# Interface changes in a minibinder against an HTH hxlR-type protein

The target is an HTH hxlR-type domain-containing protein from Actinomycetes.

Target sequence: METYQRGCIGLSEAVLSDRLLKLIAAGILKTVPYQEPGSRSRNGYRPTRKGWDLWPVLMALSQWGEAYALDSEGPVLDVRHTDCDASVRVVVECSEGHSTLTPGQVTARLGPGARLRS

Starting binder sequence: MTPKERVERLIEQVEEDFVPYSKAERARMSPEERERMDRLFSPEERRLVTALVVAAILLPEGDLEGFGYLTLAFL

Computed backbone of the complex, before any changes:
Amino acid sequence: METYQRGCIGLSEAVLSDRLLKLIAAGILKTVPYQEPGSRSRNGYRPTRKGWDLWPVLMALSQWGEAYALDSEGPVLDVRHTDCDASVRVVVECSEGHSTLTPGQVTARLGPGARLRS
Amino acid sequence: MTPKERVERLIEQVEEDFVPYSKAERARMSPEERERMDRLFSPEERRLVTALVVAAILLPEGDLEGFGYLTLAFL
Repeated sequence: METYQRGCIGLSEAVLSDRLLKLIAAGILKTVPYQEPGSRSRNGYRPTRKGWDLWPVLMALSQWGEAYALDSEGPVLDVRHTDCDASVRVVVECSEGHSTLTPGQVTARLGPGARLRS
Repeated sequence: MTPKERVERLIEQVEEDFVPYSKAERARMSPEERERMDRLFSPEERRLVTALVVAAILLPEGDLEGFGYLTLAFL
């Protein structure tokens, strides 16, 4: 087992700082100054609406990792729907509500953002 | 280091360096101070920030096994 000293490697702190700045620059997080009485001002960070919209993406990554991380001791957290207490999962759904679509049930075509004449 | 241990270390680093206060700082707060800070920065928001930063590290590195431990950020 390798042990990293913060001063010798520095990689994880520098990487964390870089990722935080990128999330702020992308509008996923925002800086919120706050101050305790008698203390200097400090920065806190809160998610934006864009940040909250990543929550389903995080759940999908976690769902995949839990299914295929063979050294997992099982799910760390059991995510449940507050109303019915059923487990929560991420699925692909079309705009007409057809749920749990597989890759073979979808097709792709160019959208308005594509450059059809290039 | 195991994928779980790596994610645990990343979470600790984020909580120490980039959230408004560490676990140790929160433990030393009076109940009144904790309540005020929770109104400013809800526990759910703090957990999401941590998860977002950890994911932003794991994805570019291609650390796919680490995704199975993302929910540790919510403990």

Every structure and binding effect described here is predicted by computation, not measured.

## Helix 1 and its partners on the target

Step 1 changes binder D to Y at position 17, T to G at 71 and L to Q at 75. Against the starting design, the variant wins on predicted affinity and becomes the current lead. In helix 1, D17 lies near the like-charged target E13, whereas Y17 hydrogen-bonds to it and rests on target L16 and L20. The other changes give up packing on target V76 and L77. Relief of repulsion plausibly helps, although no change is tested alone.

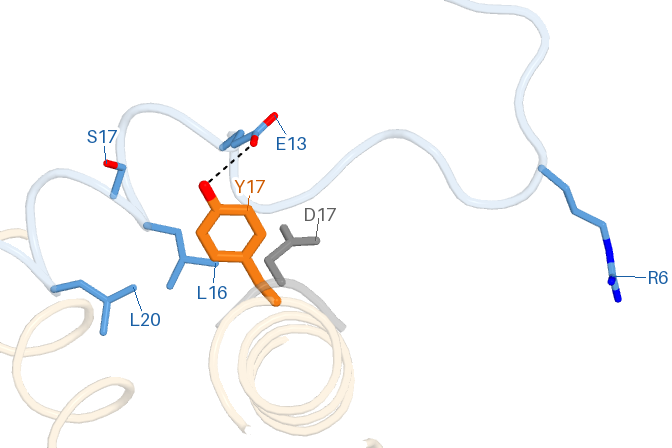
D to Y at position 17 near target R6, E13, L16, S17 and L20, with the old side chain gray, the new orange and target residues blue. Each close-up shows one of several predicted models, with close polar atoms joined by dashes; the description keeps to bonds found in a majority of the models.

Step 2 changes F to A at position 18 and L to M at 48. These substitutions enhance predicted affinity and are kept. A18 loses the ring's contacts with target L16, L20 and Y45, but forms a main-chain hydrogen bond with Y45. In helix 4, the flexible M48 retains target P47 and W52 while also reaching W55 and L58. Either could account for the gain.

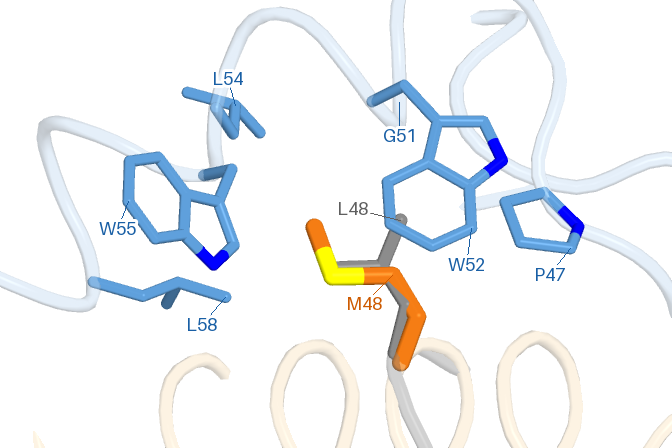
L to M at position 48, with target P47, G51, W52, L54, W55 and L58.

Step 3 changes R to Q at position 9 and Y to F at 17. The variant is expected to bind about as strongly, so the lead stands. Position 9 only grazes the target either way. F17 loses the hydrogen bond to target E13 but still covers L16 and L20, suggesting that the hydroxyl matters little.

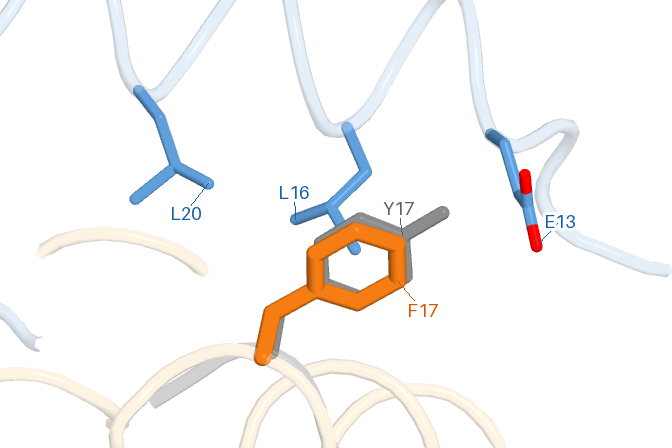
Y to F at position 17, with target E13, L16 and L20.

Step 4 changes Y to H at position 17 and L to I at 72. Modelled binding is stronger than in the current lead, and both carry forward. H17 keeps target L16 but gives up L20 and the hydrogen bond to E13, while I72 meets target V76 as leucine does. The contacts do not explain the improvement.

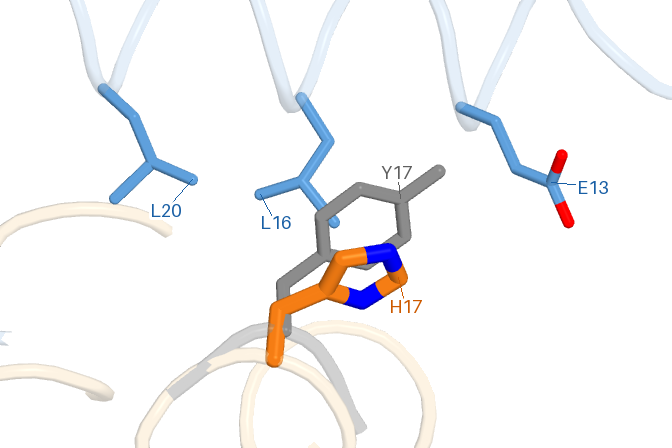
Y to H at position 17, with target E13, L16 and L20.

## Around target R19 and the neighbouring strands

Step 5 changes I to Q at position 57 and F to Y at 67. Against the current lead, the variant loses heavily on predicted affinity and is dropped. I57 only brushes target R19, whereas Q57 hydrogen-bonds to it and touches target L11. However, binder A56 loses its packing and backbone hydrogen bond with R19, and Y67 largely gives up target L61. The new polar contact may not repay these losses.

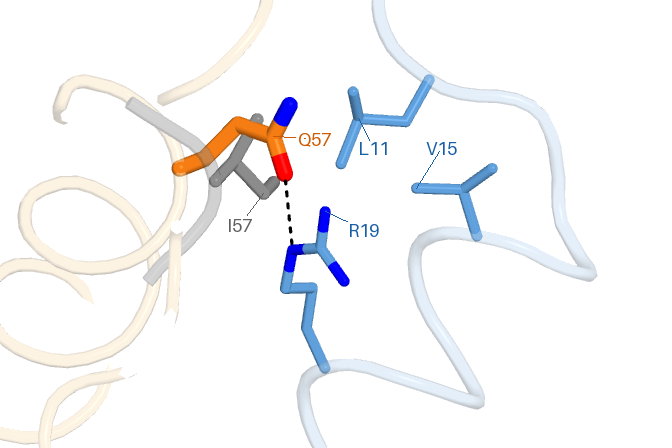
I to Q at position 57, with target L11, V15 and R19.

Step 6 changes H to I at position 17 and A to W at 18. The substitutions reduce computed affinity and are discarded. I17 still touches target L16. W18 lies against target Y45, but the main-chain hydrogen bond disappears, as does the contact of binder P20 with target G44. The bulky indole may hold this segment away from the strand.

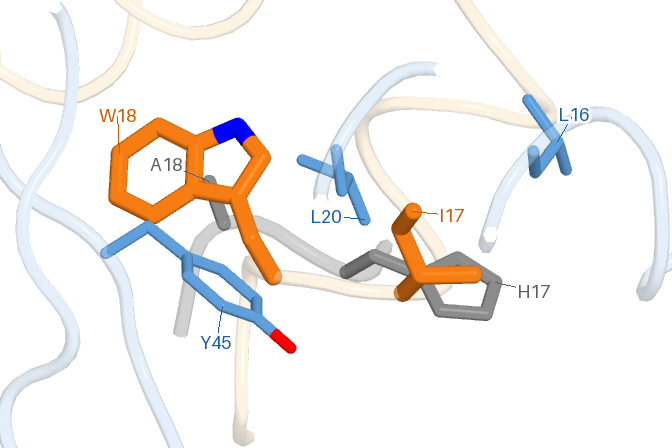
H to I at position 17 and A to W at 18, with target L16, L20 and Y45.

Step 7 changes F to V at position 41 and E to R at 45. The variant is predicted to bind less strongly and is not kept. The loop residue F41 covers target V32, G44 and R46, while the shorter valine finds no stable partner. R45 replaces a salt bridge to target R46 with contact between like charges, and binder L40 loses its backbone hydrogen bond to R46. Both changes are plausible liabilities.

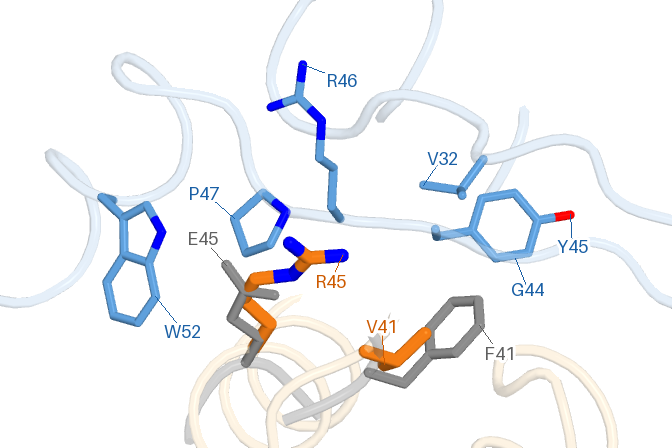
F to V at position 41 and E to R at 45, with target V32, G44, Y45, R46, P47 and W52.

Step 8 changes H to Y at position 17, F to M at 41 and I to T at 57. Modelled binding is much weaker than in the current lead, which stays. Y17 adds packing on target E13, and T57 remains marginal at target R19. M41 exchanges target V32, G44 and R46 for Y45, while binder P20 and V53 lose target G44 and L23, respectively. A looser hold on the strands may contribute.

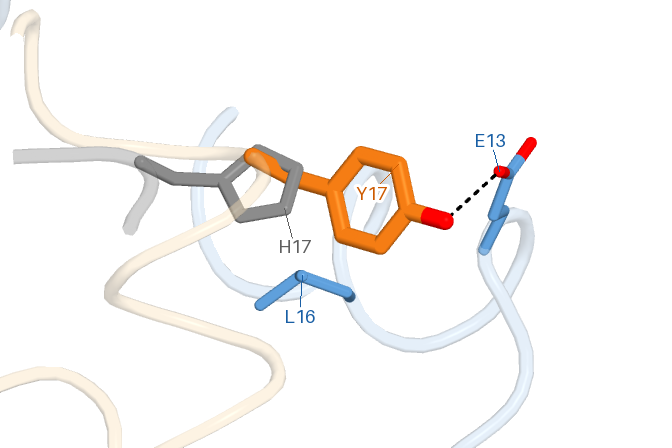
H to Y at position 17, with target E13 and L16.

Step 9 changes A to Y at position 56 and P to E at 60. Against the current lead, the variant wins on predicted affinity and replaces it. Y56 lacks alanine's backbone hydrogen bond to target R19, but lies across R19, L23 and now K22. Where proline hardly reaches R19, E60 forms a salt bridge. Both broader packing and complementary charge appear to suit this basic stretch of helix.

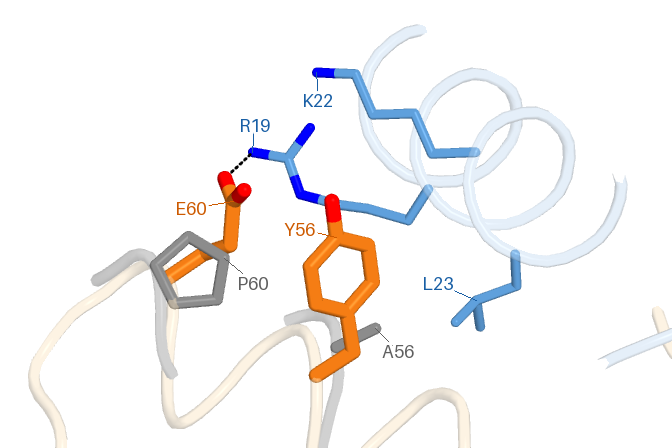
A to Y at position 56 and P to E at 60, with target R19, K22 and L23.

Step 10 changes L to V at position 10 and I to R at 57. The substitutions reduce predicted affinity and are set aside. In the lead, both original residues touch target L11, and neither replacement does. R57 also puts a positive charge beside target R19, against which binder E60 no longer packs. Repulsion and lost hydrophobic contact could each be responsible.

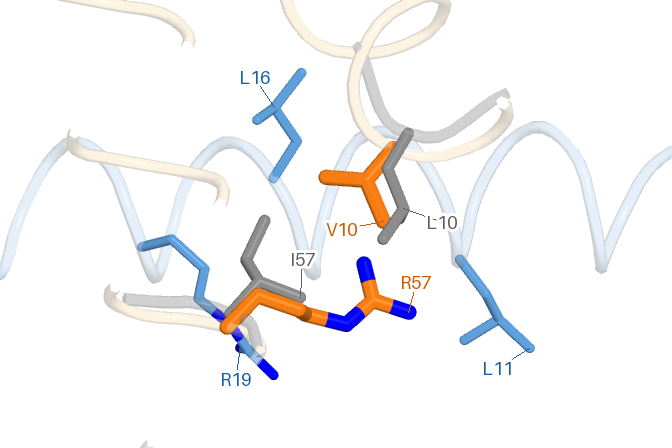
L to V at position 10 and I to R at 57, with target L11, L16 and R19.

## The flanking helices and loops

Step 11 changes R to Q at position 9 and H to Y at 17. The variant is expected to bind about as strongly, leaving the lead unchanged. Q9 gains target I9, and Y17 trades the hydrogen bond that histidine now makes with target E13 for packing on E13, S17 and L20. Wider coverage here brings no evident benefit.

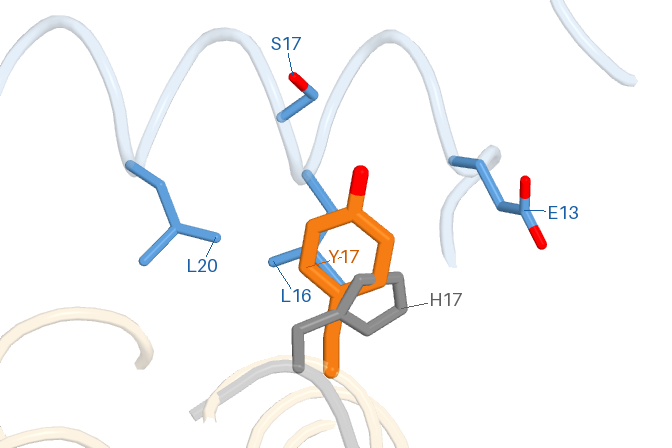
H to Y at position 17, with target E13, L16, S17 and L20.

Step 12 changes R to A at position 36 and F to I at 67. Modelled binding is about as strong as in the current lead, which is retained. A36 loses a hydrogen bond to target Y34. I67 keeps target L61 and picks up W64 as binder L64 releases it, so coverage of this hydrophobic patch seems merely redistributed.

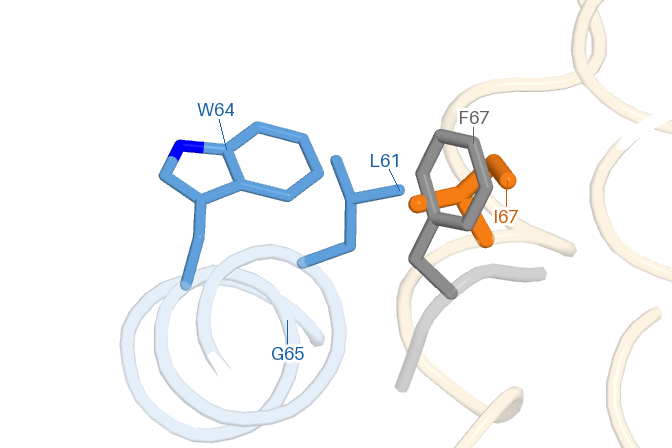
F to I at position 67, with target L61, W64 and G65.

Step 13 changes V to L at position 19 and I to T at 57. Against the current lead, the variant roughly ties on predicted affinity and is not adopted. Position 19 goes from faint contact to nothing steady, and T57 keeps target L11 while leaving R19. Threonine is thus tolerated here, hinting that it does not alone explain step 8, although the background differs.

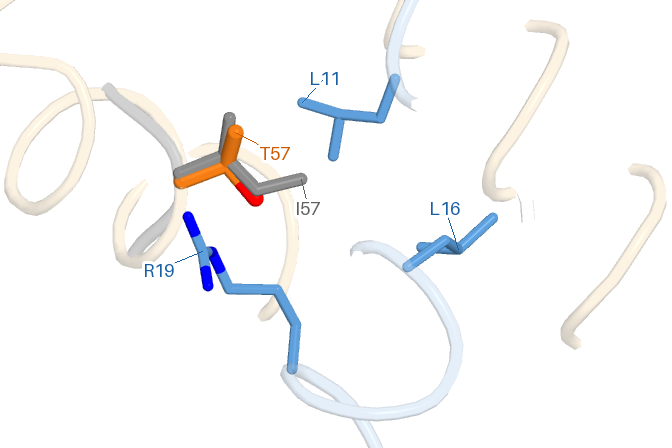
I to T at position 57, with target L11, L16 and R19.

Step 14 changes Y to S at position 21 and F to I at 41. The substitutions are about neutral for computed affinity and are not kept. S21 loses only a glancing contact with target R42. Unlike valine or methionine, I41 preserves packing on target V32 and G44, suggesting that filling this site matters more than aromaticity.

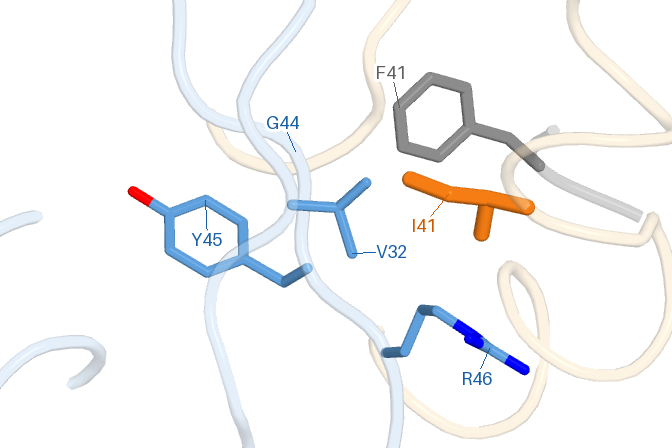
F to I at position 41, with target V32, G44, Y45 and R46.

Step 15 changes R to H at position 9 and I to W at 72. The variant is predicted to bind about as strongly, and the lead holds. H9 hydrogen-bonds to the backbone of target G10, which arginine only skims. W72 meets just target V76, as isoleucine does, so its extra bulk appears unused.

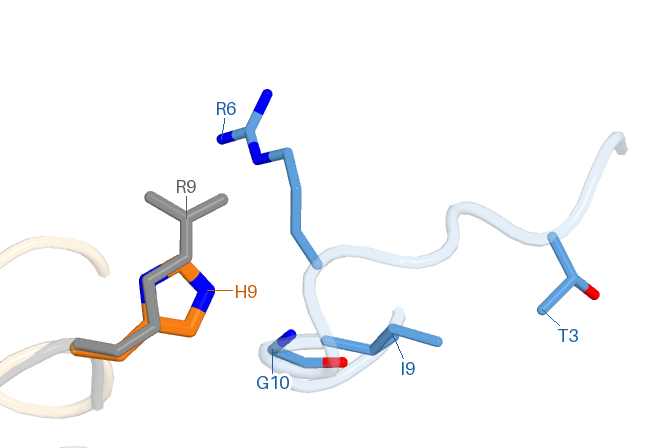
R to H at position 9, with target T3, R6, I9 and G10.

## Helix 4 against the target helices

Step 16 changes M to L at position 37 and Y to V at 56. Modelled binding is about as strong as in the current lead, so neither carries forward. L37 keeps target Y34 and adds a backbone hydrogen bond to it. V56 retains target L23 but loses R19 and K22. The ring may be dispensable, or gains elsewhere, including a salt bridge from binder R36 to target E36, may compensate.

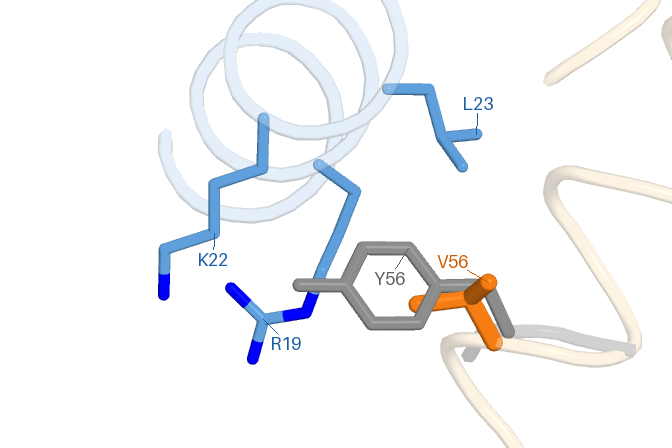
Y to V at position 56, with target R19, K22 and L23.

Step 17 changes A to W at position 51, L to Y at 52 and Y to W at 56. Against the current lead, the variant loses by a wide margin on predicted affinity and is rejected. W51 gains packing on target L58 and M59. Y52 hydrogen-bonds to the backbone of target G51 but abandons I28 and L54, and W56 keeps only target L23. Binder M48 and F74 both lose target L58, suggesting that the large rings together crowd a closely fitted surface.

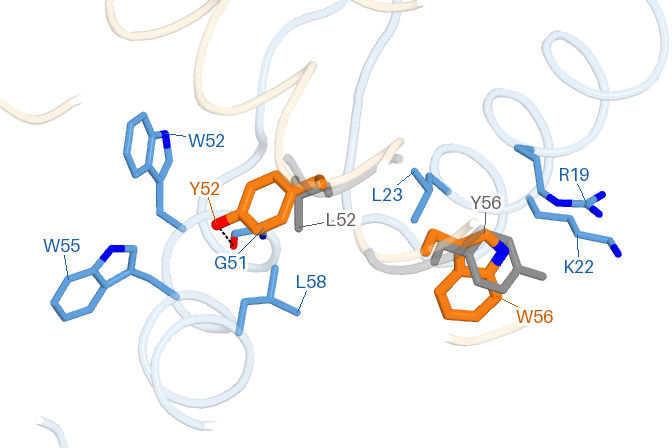
L to Y at position 52 and Y to W at 56, with target R19, K22, L23, G51, W52, W55 and L58.

Step 18 changes H to M at position 17 and I to V at 57. The substitutions leave predicted affinity about the same and are not adopted. M17 exchanges the hydrogen bond to target E13 for packing on S17 and L20, while V57 keeps target R19 but loses L11. Gains and losses may offset each other.

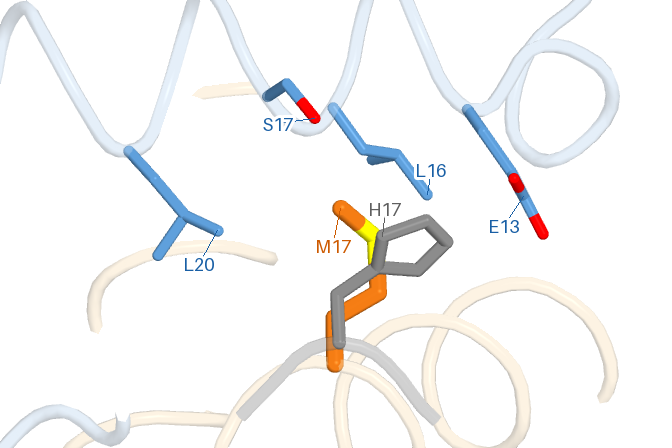
H to M at position 17, with target E13, L16, S17 and L20.

## The whole interface

The best design is the lead from step 9, predicted to bind far better than the start, with a confidently modelled interface. It carries H17, A18, M48, Y56, E60, G71, I72 and Q75.

Final binder sequence: MTPKERVERLIEQVEEHAVPYSKAERARMSPEERERMDRLFSPEERRMVTALVVAYILLEEGDLEGFGYLGIAFQ

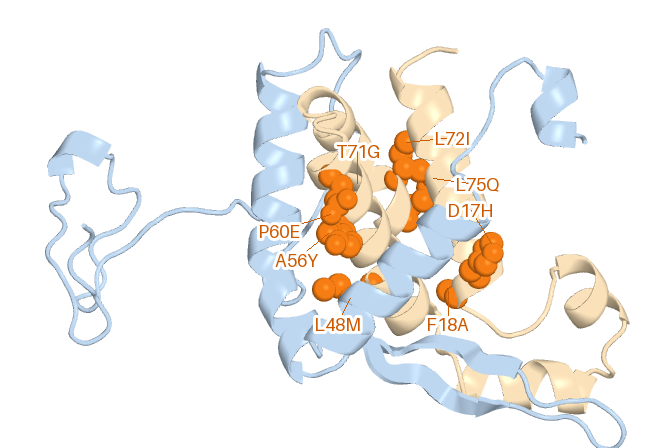
The final complex, with the target pale blue, the binder pale orange and side chains that differ from the start as orange spheres.

Because every step combines changes, preferences at single positions remain inferences. The predictions favor a helix 4 with medium-sized hydrophobic residues, M48, V49 and L52, against target I28, P47, W52, L54 and L58. They favor acidic partners for the target's arginines, binder E45 for R46 and E60 for R19, and Y or V at 56 over target L23. Along the strands, they favor F or I at binder position 41 and a small residue at 18, whose backbone can pair with target Y45. Binder position 17 accepts several uncharged side chains over target L16, position 57 accepts I, V or T, and hydrophobic residues at 67 and 72 cover target L61 and V76.

The predictions disfavor designs that place like charges beside target E13, R19 or R46. They also disfavor those carrying W at binder position 18, V or M at 41, Q at 57 together with Y at 67, or large aromatic rings at 51, 52 and 56 at once.